Target, a DUF937 domain-containing protein from Acetobacteraceae: MGLFNGISGLISGLAEGQPAGSLAEALEGSGISLSDLTQTLRQSDLGPHVASWLGAGENLPVSVEDVRQALGDPLVERIAAQFGIDTSAAAQLLAQHLPAAVSQAAPGDETTDDE

Starting antibody Fv: VH: QVQLPESGPRLVKPSETLSLTCSVSGESVNNETKIWTWIRQHPGKGLEWIGNIILGEVTLYSPSLKTRLTISIDTSKNQFYLRLNSATAADTAVYYCARMGWDRISRRDLYFFMDVWGQGTTVTVSS VL: DIVMTQSPLSLPVTPGEPASISCRSSQSLVDDDGNNYFDWYLQKPGQSPQLLIYLASKRASGVPDRFSGSGSGTYFTLKISRVEAEDVGVYYCMQGWEGHQTFGQGTKVEIK

The site spans the target's N-terminal residues M1–F4, helical residues from N5 to E25, a loop at G84–D86 and a helical face from A89 to H97. Numbering is sequential along each chain; binder residues are marked heavy-chain or light-chain, and unmarked residues are the target's. All structures and binding changes are computed predictions, unconfirmed by measurement. Each mutant is compared with the parent, the best design so far.

## Mutant 1

Problem: Heavy-chain R108 in CDR-H3 grazes S8, G9, S12 and E25; light-chain G99 in CDR-L3 grazes L3 and G84. Are heavy-chain R108K and light-chain G99W likely to reinforce binding?

Solution: Yes, likely reinforced; this becomes the parent. The lysine forms a backbone hydrogen bond with G9, and the tryptophan covers G84–D86, plausibly burying surface that glycine cannot reach. Heavy-chain M100 loses contact with F4.

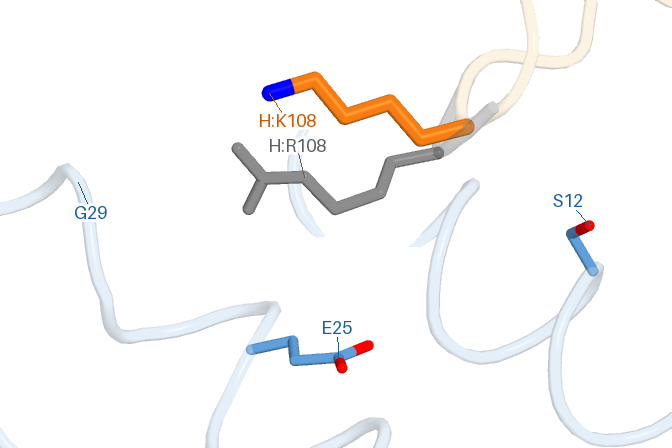
Heavy-chain R108K near target S12, E25 and G29, with the old side chain gray, the new one orange and target residues blue. Dashes in these pictures mark polar contacts in a single prediction; only those that persist from model to model count as bonds in the text.

## Mutant 2

Problem: Heavy-chain L60 in CDR-H2 contacts F4, I85 and D86. Heavy-chain L110 in CDR-H3 lies against I11 and S12, its backbone bonding to S8. Are heavy-chain L60F and L110F likely to harm binding?

Solution: Yes, likely very harmful. The model finds no reliable pose. Either rigid ring may crowd a space that suits leucine.

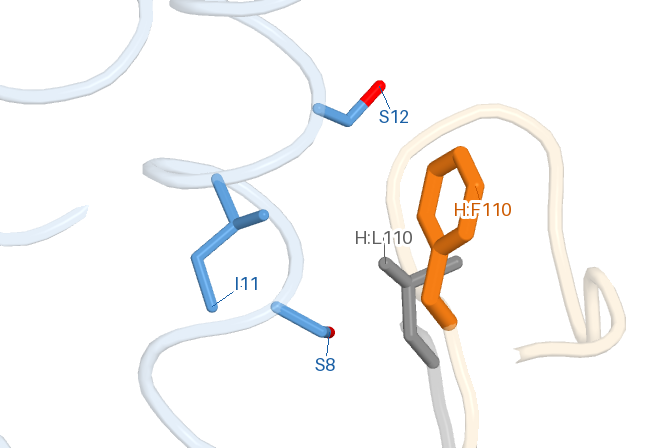
Heavy-chain L110F beside target S8, I11 and S12.

## Mutant 3

Problem: Heavy-chain D103 in CDR-H3 makes no lasting contact; light-chain W99 covers G84–D86. True or false: with heavy-chain D103E and light-chain W99G, predicted binding falls below the parent's.

Solution: True. The glutamate also stays uninvolved, glycine only skims L3 and G84, and heavy-chain E57 loses its hydrogen bond to Q96. Removing the tryptophan is the likelier cause.

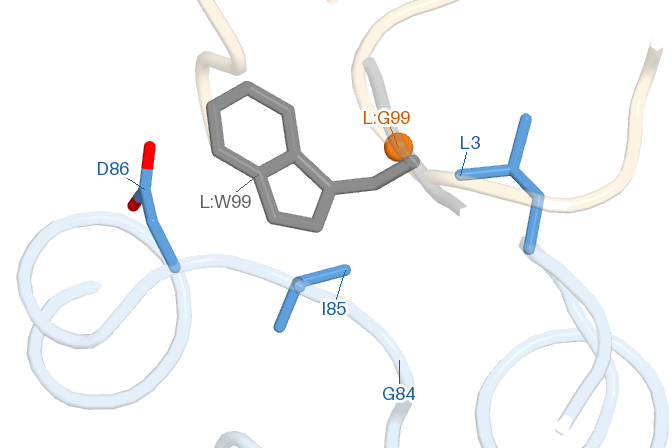
Light-chain W99G beside target L3, G84, I85 and D86.

## Mutant 4

Problem: Heavy-chain I35 in CDR-H1 contacts F4, while heavy-chain L110 engages S8, I11 and S12. Do heavy-chain I35M and L110G weaken predicted binding?

Solution: Yes, greatly, leaving the pose uncertain. Glycine removes a hydrophobic side chain and may loosen the loop, though the methionine could also contribute.

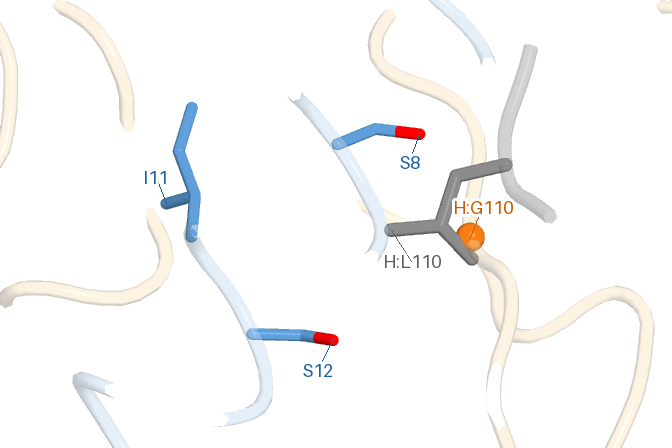
Heavy-chain L110G beside target S8, I11 and S12.

## Mutant 5

Problem: Heavy-chain E57 in CDR-H2 rests on and hydrogen-bonds to Q96; heavy-chain D109 in CDR-H3 brushes S8. Are heavy-chain E57D and D109N harmful or helpful to the complex?

Solution: Neither; predicted binding is roughly unchanged, and the parent stays. The aspartate still touches Q96 but bonds to H97, apparently an even trade. The asparagine only brushes N5 and S8.

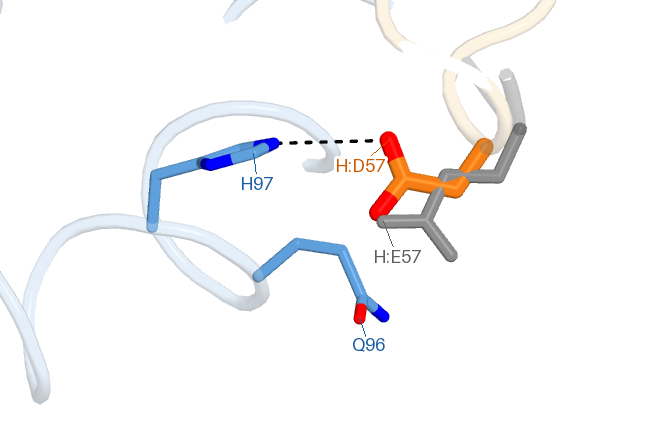
Heavy-chain E57D beside target Q96 and H97.

## Mutant 6

Problem: Heavy-chain L55 in CDR-H2 sits against I11 and L93; light-chain E98 in CDR-L3 grazes L3. Are heavy-chain L55K and light-chain E98G likely to reinforce binding?

Solution: No, likely severely undermined, with no dependable pose. Burying a charge among hydrophobic residues is probably costly, and glycine may also destabilize CDR-L3.

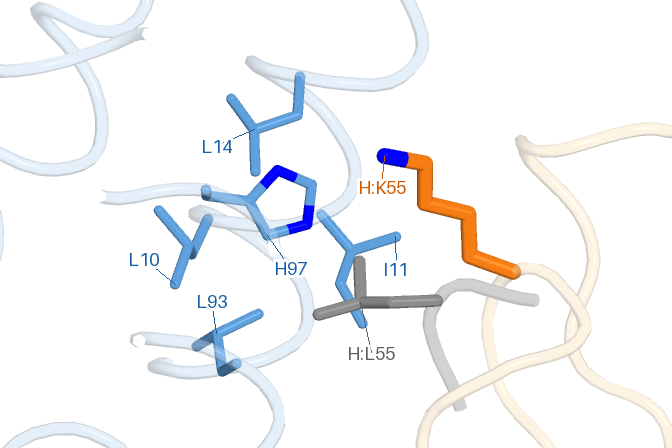
Heavy-chain L55K among target L10, I11, L14, L93 and H97.

## Mutant 7

Problem: Heavy-chain I35 contacts F4, and light-chain E98 grazes L3. Are heavy-chain I35Y and light-chain E98G likely to harm binding?

Solution: Yes, likely very harmful; the model cannot place the binder reliably. Tyrosine may be too bulky beside F4, but this mutant shares light-chain E98G with the previous one, so that edit could explain both.

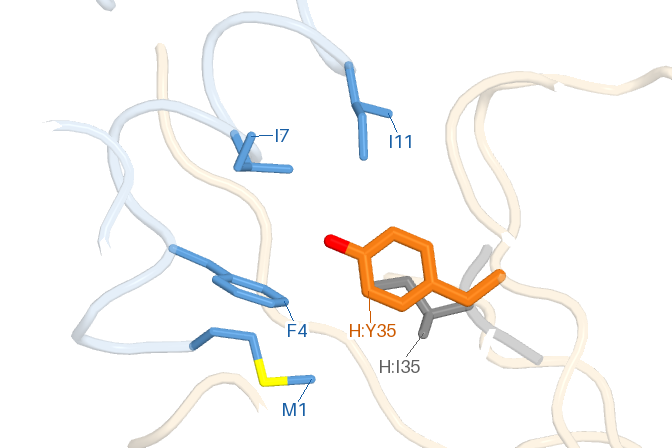
Heavy-chain I35Y near target M1, F4, I7 and I11.

## Mutant 8

Problem: Light-chain Y37 in CDR-L1 rests on G2; light-chain G96 in CDR-L3 shares a backbone hydrogen bond with L3. True or false: with light-chain Y37R and G96T, predicted binding falls below the parent's.

Solution: False; it improves, giving a new parent. Both contacts persist, while arginine adds hydrogen bonds to N5 and the L3 backbone, and threonine packs against L3. Together they probably secure the target's N-terminus. Heavy-chain M100 regains F4, although light-chain W97 loses its backbone bond to L3.

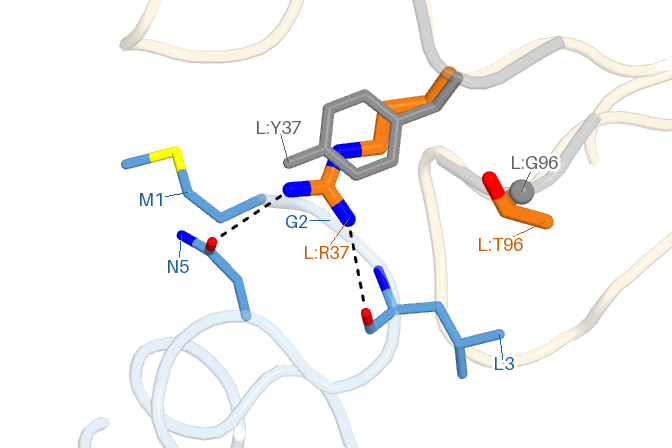
Light-chain Y37R and G96T beside target M1, G2, L3 and N5.

## Mutant 9

Problem: In CDR-H3, heavy-chain M100 contacts F4, and heavy-chain K108 makes backbone hydrogen bonds with S8 and G9. Do heavy-chain M100Q and K108G weaken predicted binding?

Solution: Yes. Glutamine hardly reaches F4, and glycine keeps only the G9 bond. Reduced hydrophobic cover, a looser loop or both may be responsible.

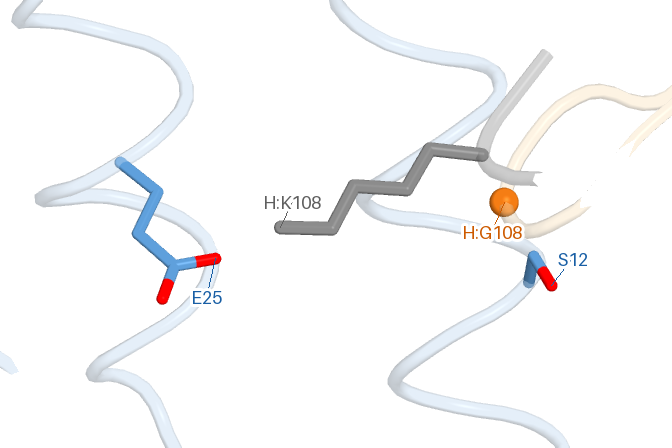
Heavy-chain K108G near target S12 and E25.

## Mutant 10

Problem: Heavy-chain K108 bonds to S8 and G9; light-chain R37 engages G2, L3 and N5. Are the reversions heavy-chain K108R and light-chain R37Y harmful or helpful?

Solution: Harmful, by prediction. The arginine keeps only G9, the tyrosine only G2, and heavy-chain M100 leaves F4. Lost hydrogen bonds at both positions offer a likely explanation.

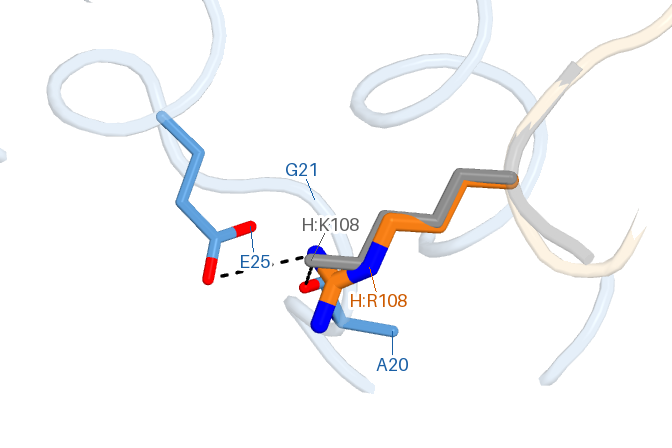
Heavy-chain K108R near target A20, G21 and E25.

## Mutant 11

Problem: Heavy-chain I54 in CDR-H2 contacts F4; light-chain D32 in CDR-L1 skims M1. Are heavy-chain I54S and light-chain D32W likely to reinforce binding?

Solution: No, likely badly undermined, and no convincing pose emerges. Small, polar serine may leave a gap beside F4, or tryptophan may crowd the target's N-terminus.

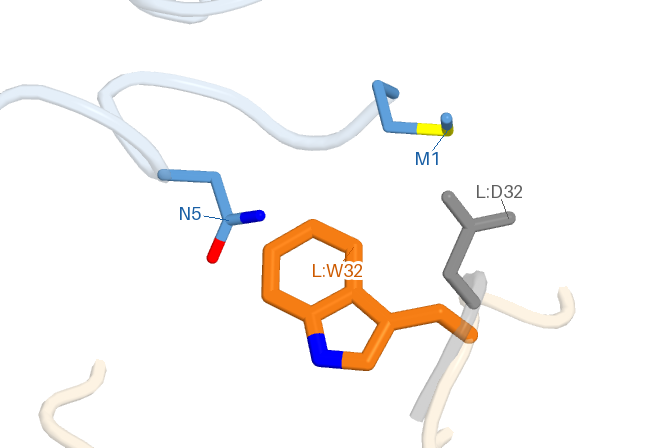
Light-chain D32W, laid onto the earlier design's pose, near target M1 and N5.

## Mutant 12

Problem: Heavy-chain D109 brushes N5 and S8; light-chain T96 packs against L3 and bonds to its backbone. Are heavy-chain D109A and light-chain T96I likely to harm binding?

Solution: Yes, likely harmful. Alanine grazes S8, while isoleucine abandons L3 for F4. Heavy-chain E57 gains packing against Q96, but heavy-chain M100 loses F4, heavy-chain K108 loses G9 and light-chain R37 loses N5. The larger isoleucine may shift the target's N-terminus, though the alanine could matter too.

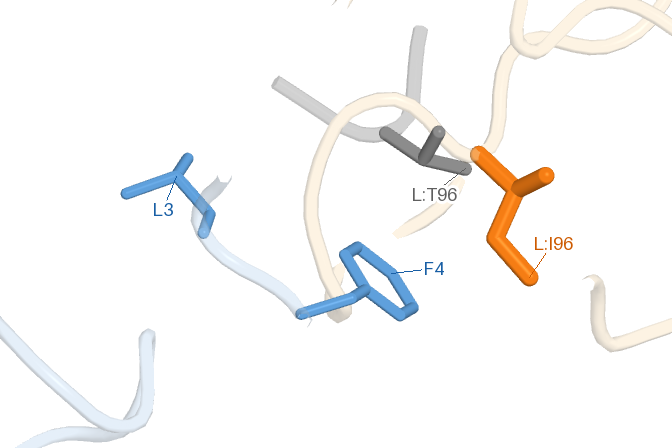
Light-chain T96I beside target L3 and F4.

## Mutant 13

Problem: In CDR-H2, heavy-chain I54 contacts F4, and heavy-chain V58 lies against A89, Q92 and L93. True or false: with heavy-chain I54L and V58I, predicted binding falls below the parent's.

Solution: False; it is about equal, so the parent stays. Both positions keep their partners, and heavy-chain E57 adds packing against Q96. These hydrophobic patches seem to tolerate conservative swaps.

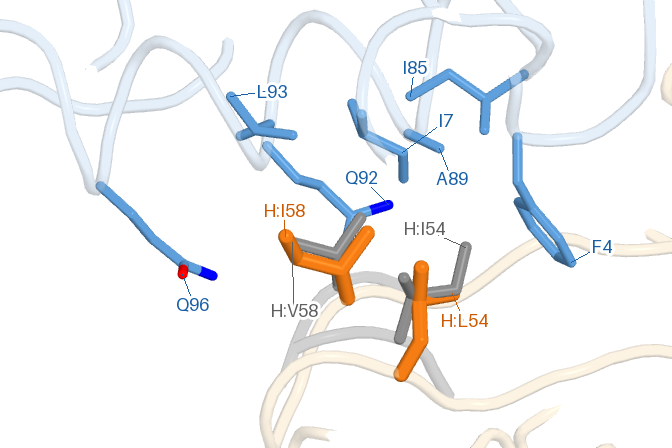
Heavy-chain V58I and I54L near target F4, I7, I85, A89, Q92, L93 and Q96.

## Mutant 14

Problem: Heavy-chain L60 contacts F4, I85 and D86; light-chain W97 in CDR-L3 shares a backbone hydrogen bond with G2. Do heavy-chain L60M and light-chain W97I weaken predicted binding?

Solution: No, they strengthen it, and both are carried forward. Methionine keeps leucine's partners and adds A89, perhaps because it flexes where phenylalanine cannot. Isoleucine retains the G2 bond, which needs no particular side chain.

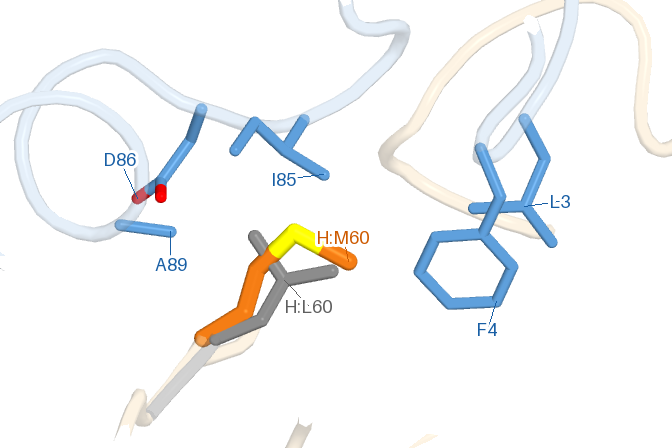
Heavy-chain L60M among target L3, F4, I85, D86 and A89.

## Mutant 15

Problem: Heavy-chain E32 in CDR-H1 grazes I11 and L14; heavy-chain I54 contacts F4. Are heavy-chain E32W and I54F harmful or helpful to the complex?

Solution: Predicted to be helpful; this becomes the parent. Tryptophan settles against L14 and H97, and phenylalanine stays on F4. The backbones of heavy-chain L55 and E57 gain hydrogen bonds to H97 and Q96, respectively. Aromatic rings plausibly fill this largely nonpolar surface better, though neither edit is tested alone.

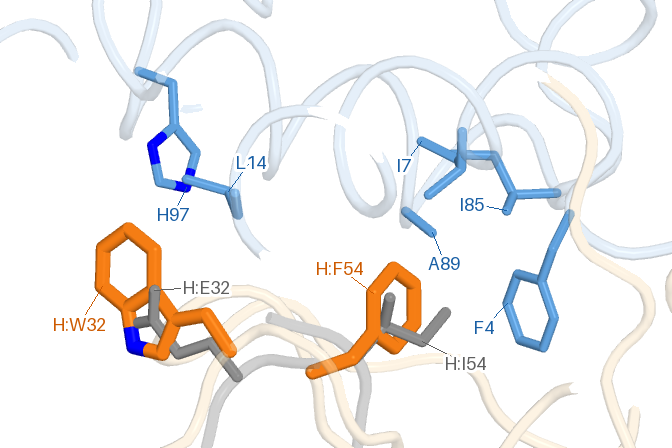
Heavy-chain I54F and E32W near target F4, I7, L14, I85, A89 and H97.

## Mutant 16

Problem: Heavy-chain N52 in CDR-H2 skims F4, and heavy-chain D109 skims S8. Are heavy-chain N52P and D109A likely to reinforce binding?

Solution: No, likely greatly undermined. The same faint contacts remain, so they do not explain the drop. Proline may distort CDR-H2, but heavy-chain D109A also appears in the weaker mutant 12.

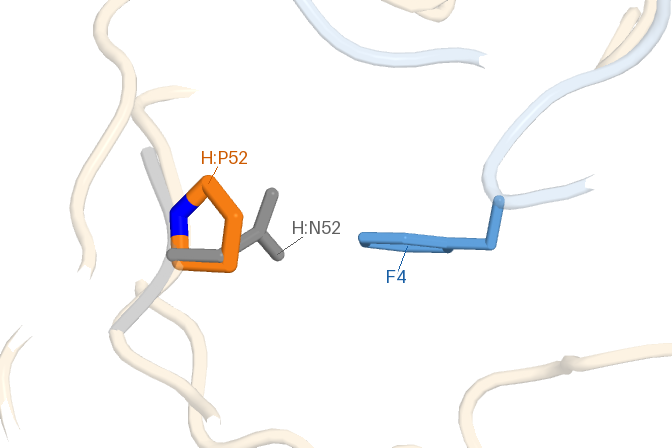
Heavy-chain N52P beside target F4.

## What the predictions favor

The overall best is mutant 15, predicted to bind far better than the start. It carries heavy-chain E32W, I54F, L60M and R108K, and light-chain Y37R, G96T, W97I and G99W.

Final sequence: VH: QVQLPESGPRLVKPSETLSLTCSVSGESVNNWTKIWTWIRQHPGKGLEWIGNIFLGEVTMYSPSLKTRLTISIDTSKNQFYLRLNSATAADTAVYYCARMGWDRISRKDLYFFMDVWGQGTTVTVSS VL: DIVMTQSPLSLPVTPGEPASISCRSSQSLVDDDGNNRFDWYLQKPGQSPQLLIYLASKRASGVPDRFSGSGSGTYFTLKISRVEAEDVGVYYCMQTIEWHQTFGQGTKVEIK

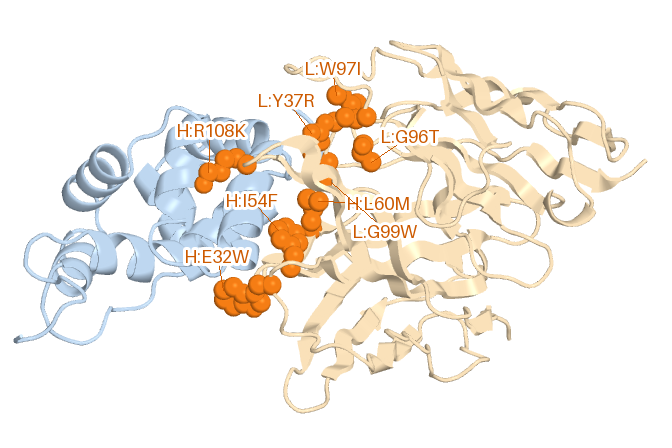
The final complex, with the target pale blue, the binder pale orange and side chains that differ from the start as orange spheres.

The predictions favor a hydrophobic enclosure for target F4, built from heavy-chain I35, F54, M60, M100 and F112. Nonpolar heavy-chain L55 and V58 suit the L93 patch, and heavy-chain L110 suits I11. Tryptophan fits at the edges: heavy-chain W32 on L14 and H97, and light-chain W99 on I85 and D86.

Polar partners complete the modelled interface. Light-chain R37 and the backbones of light-chain T96 and I97 hold the target's N-terminus. CDR-H3 hydrogen-bonds to S8, G9 and S12, while positively charged heavy-chain R104 and K108 form salt bridges with E16 and E25, respectively.

Because edits come in pairs, the cautions are tentative. The predictions disfavor polar or charged replacements at heavy-chain 54, 55 and 100, rings at heavy-chain 35, 60 and 110, and isoleucine at light-chain 96. They also argue against glycine at heavy-chain 108 and 110 or light-chain 98 and 99, and against heavy-chain N52P and D109A.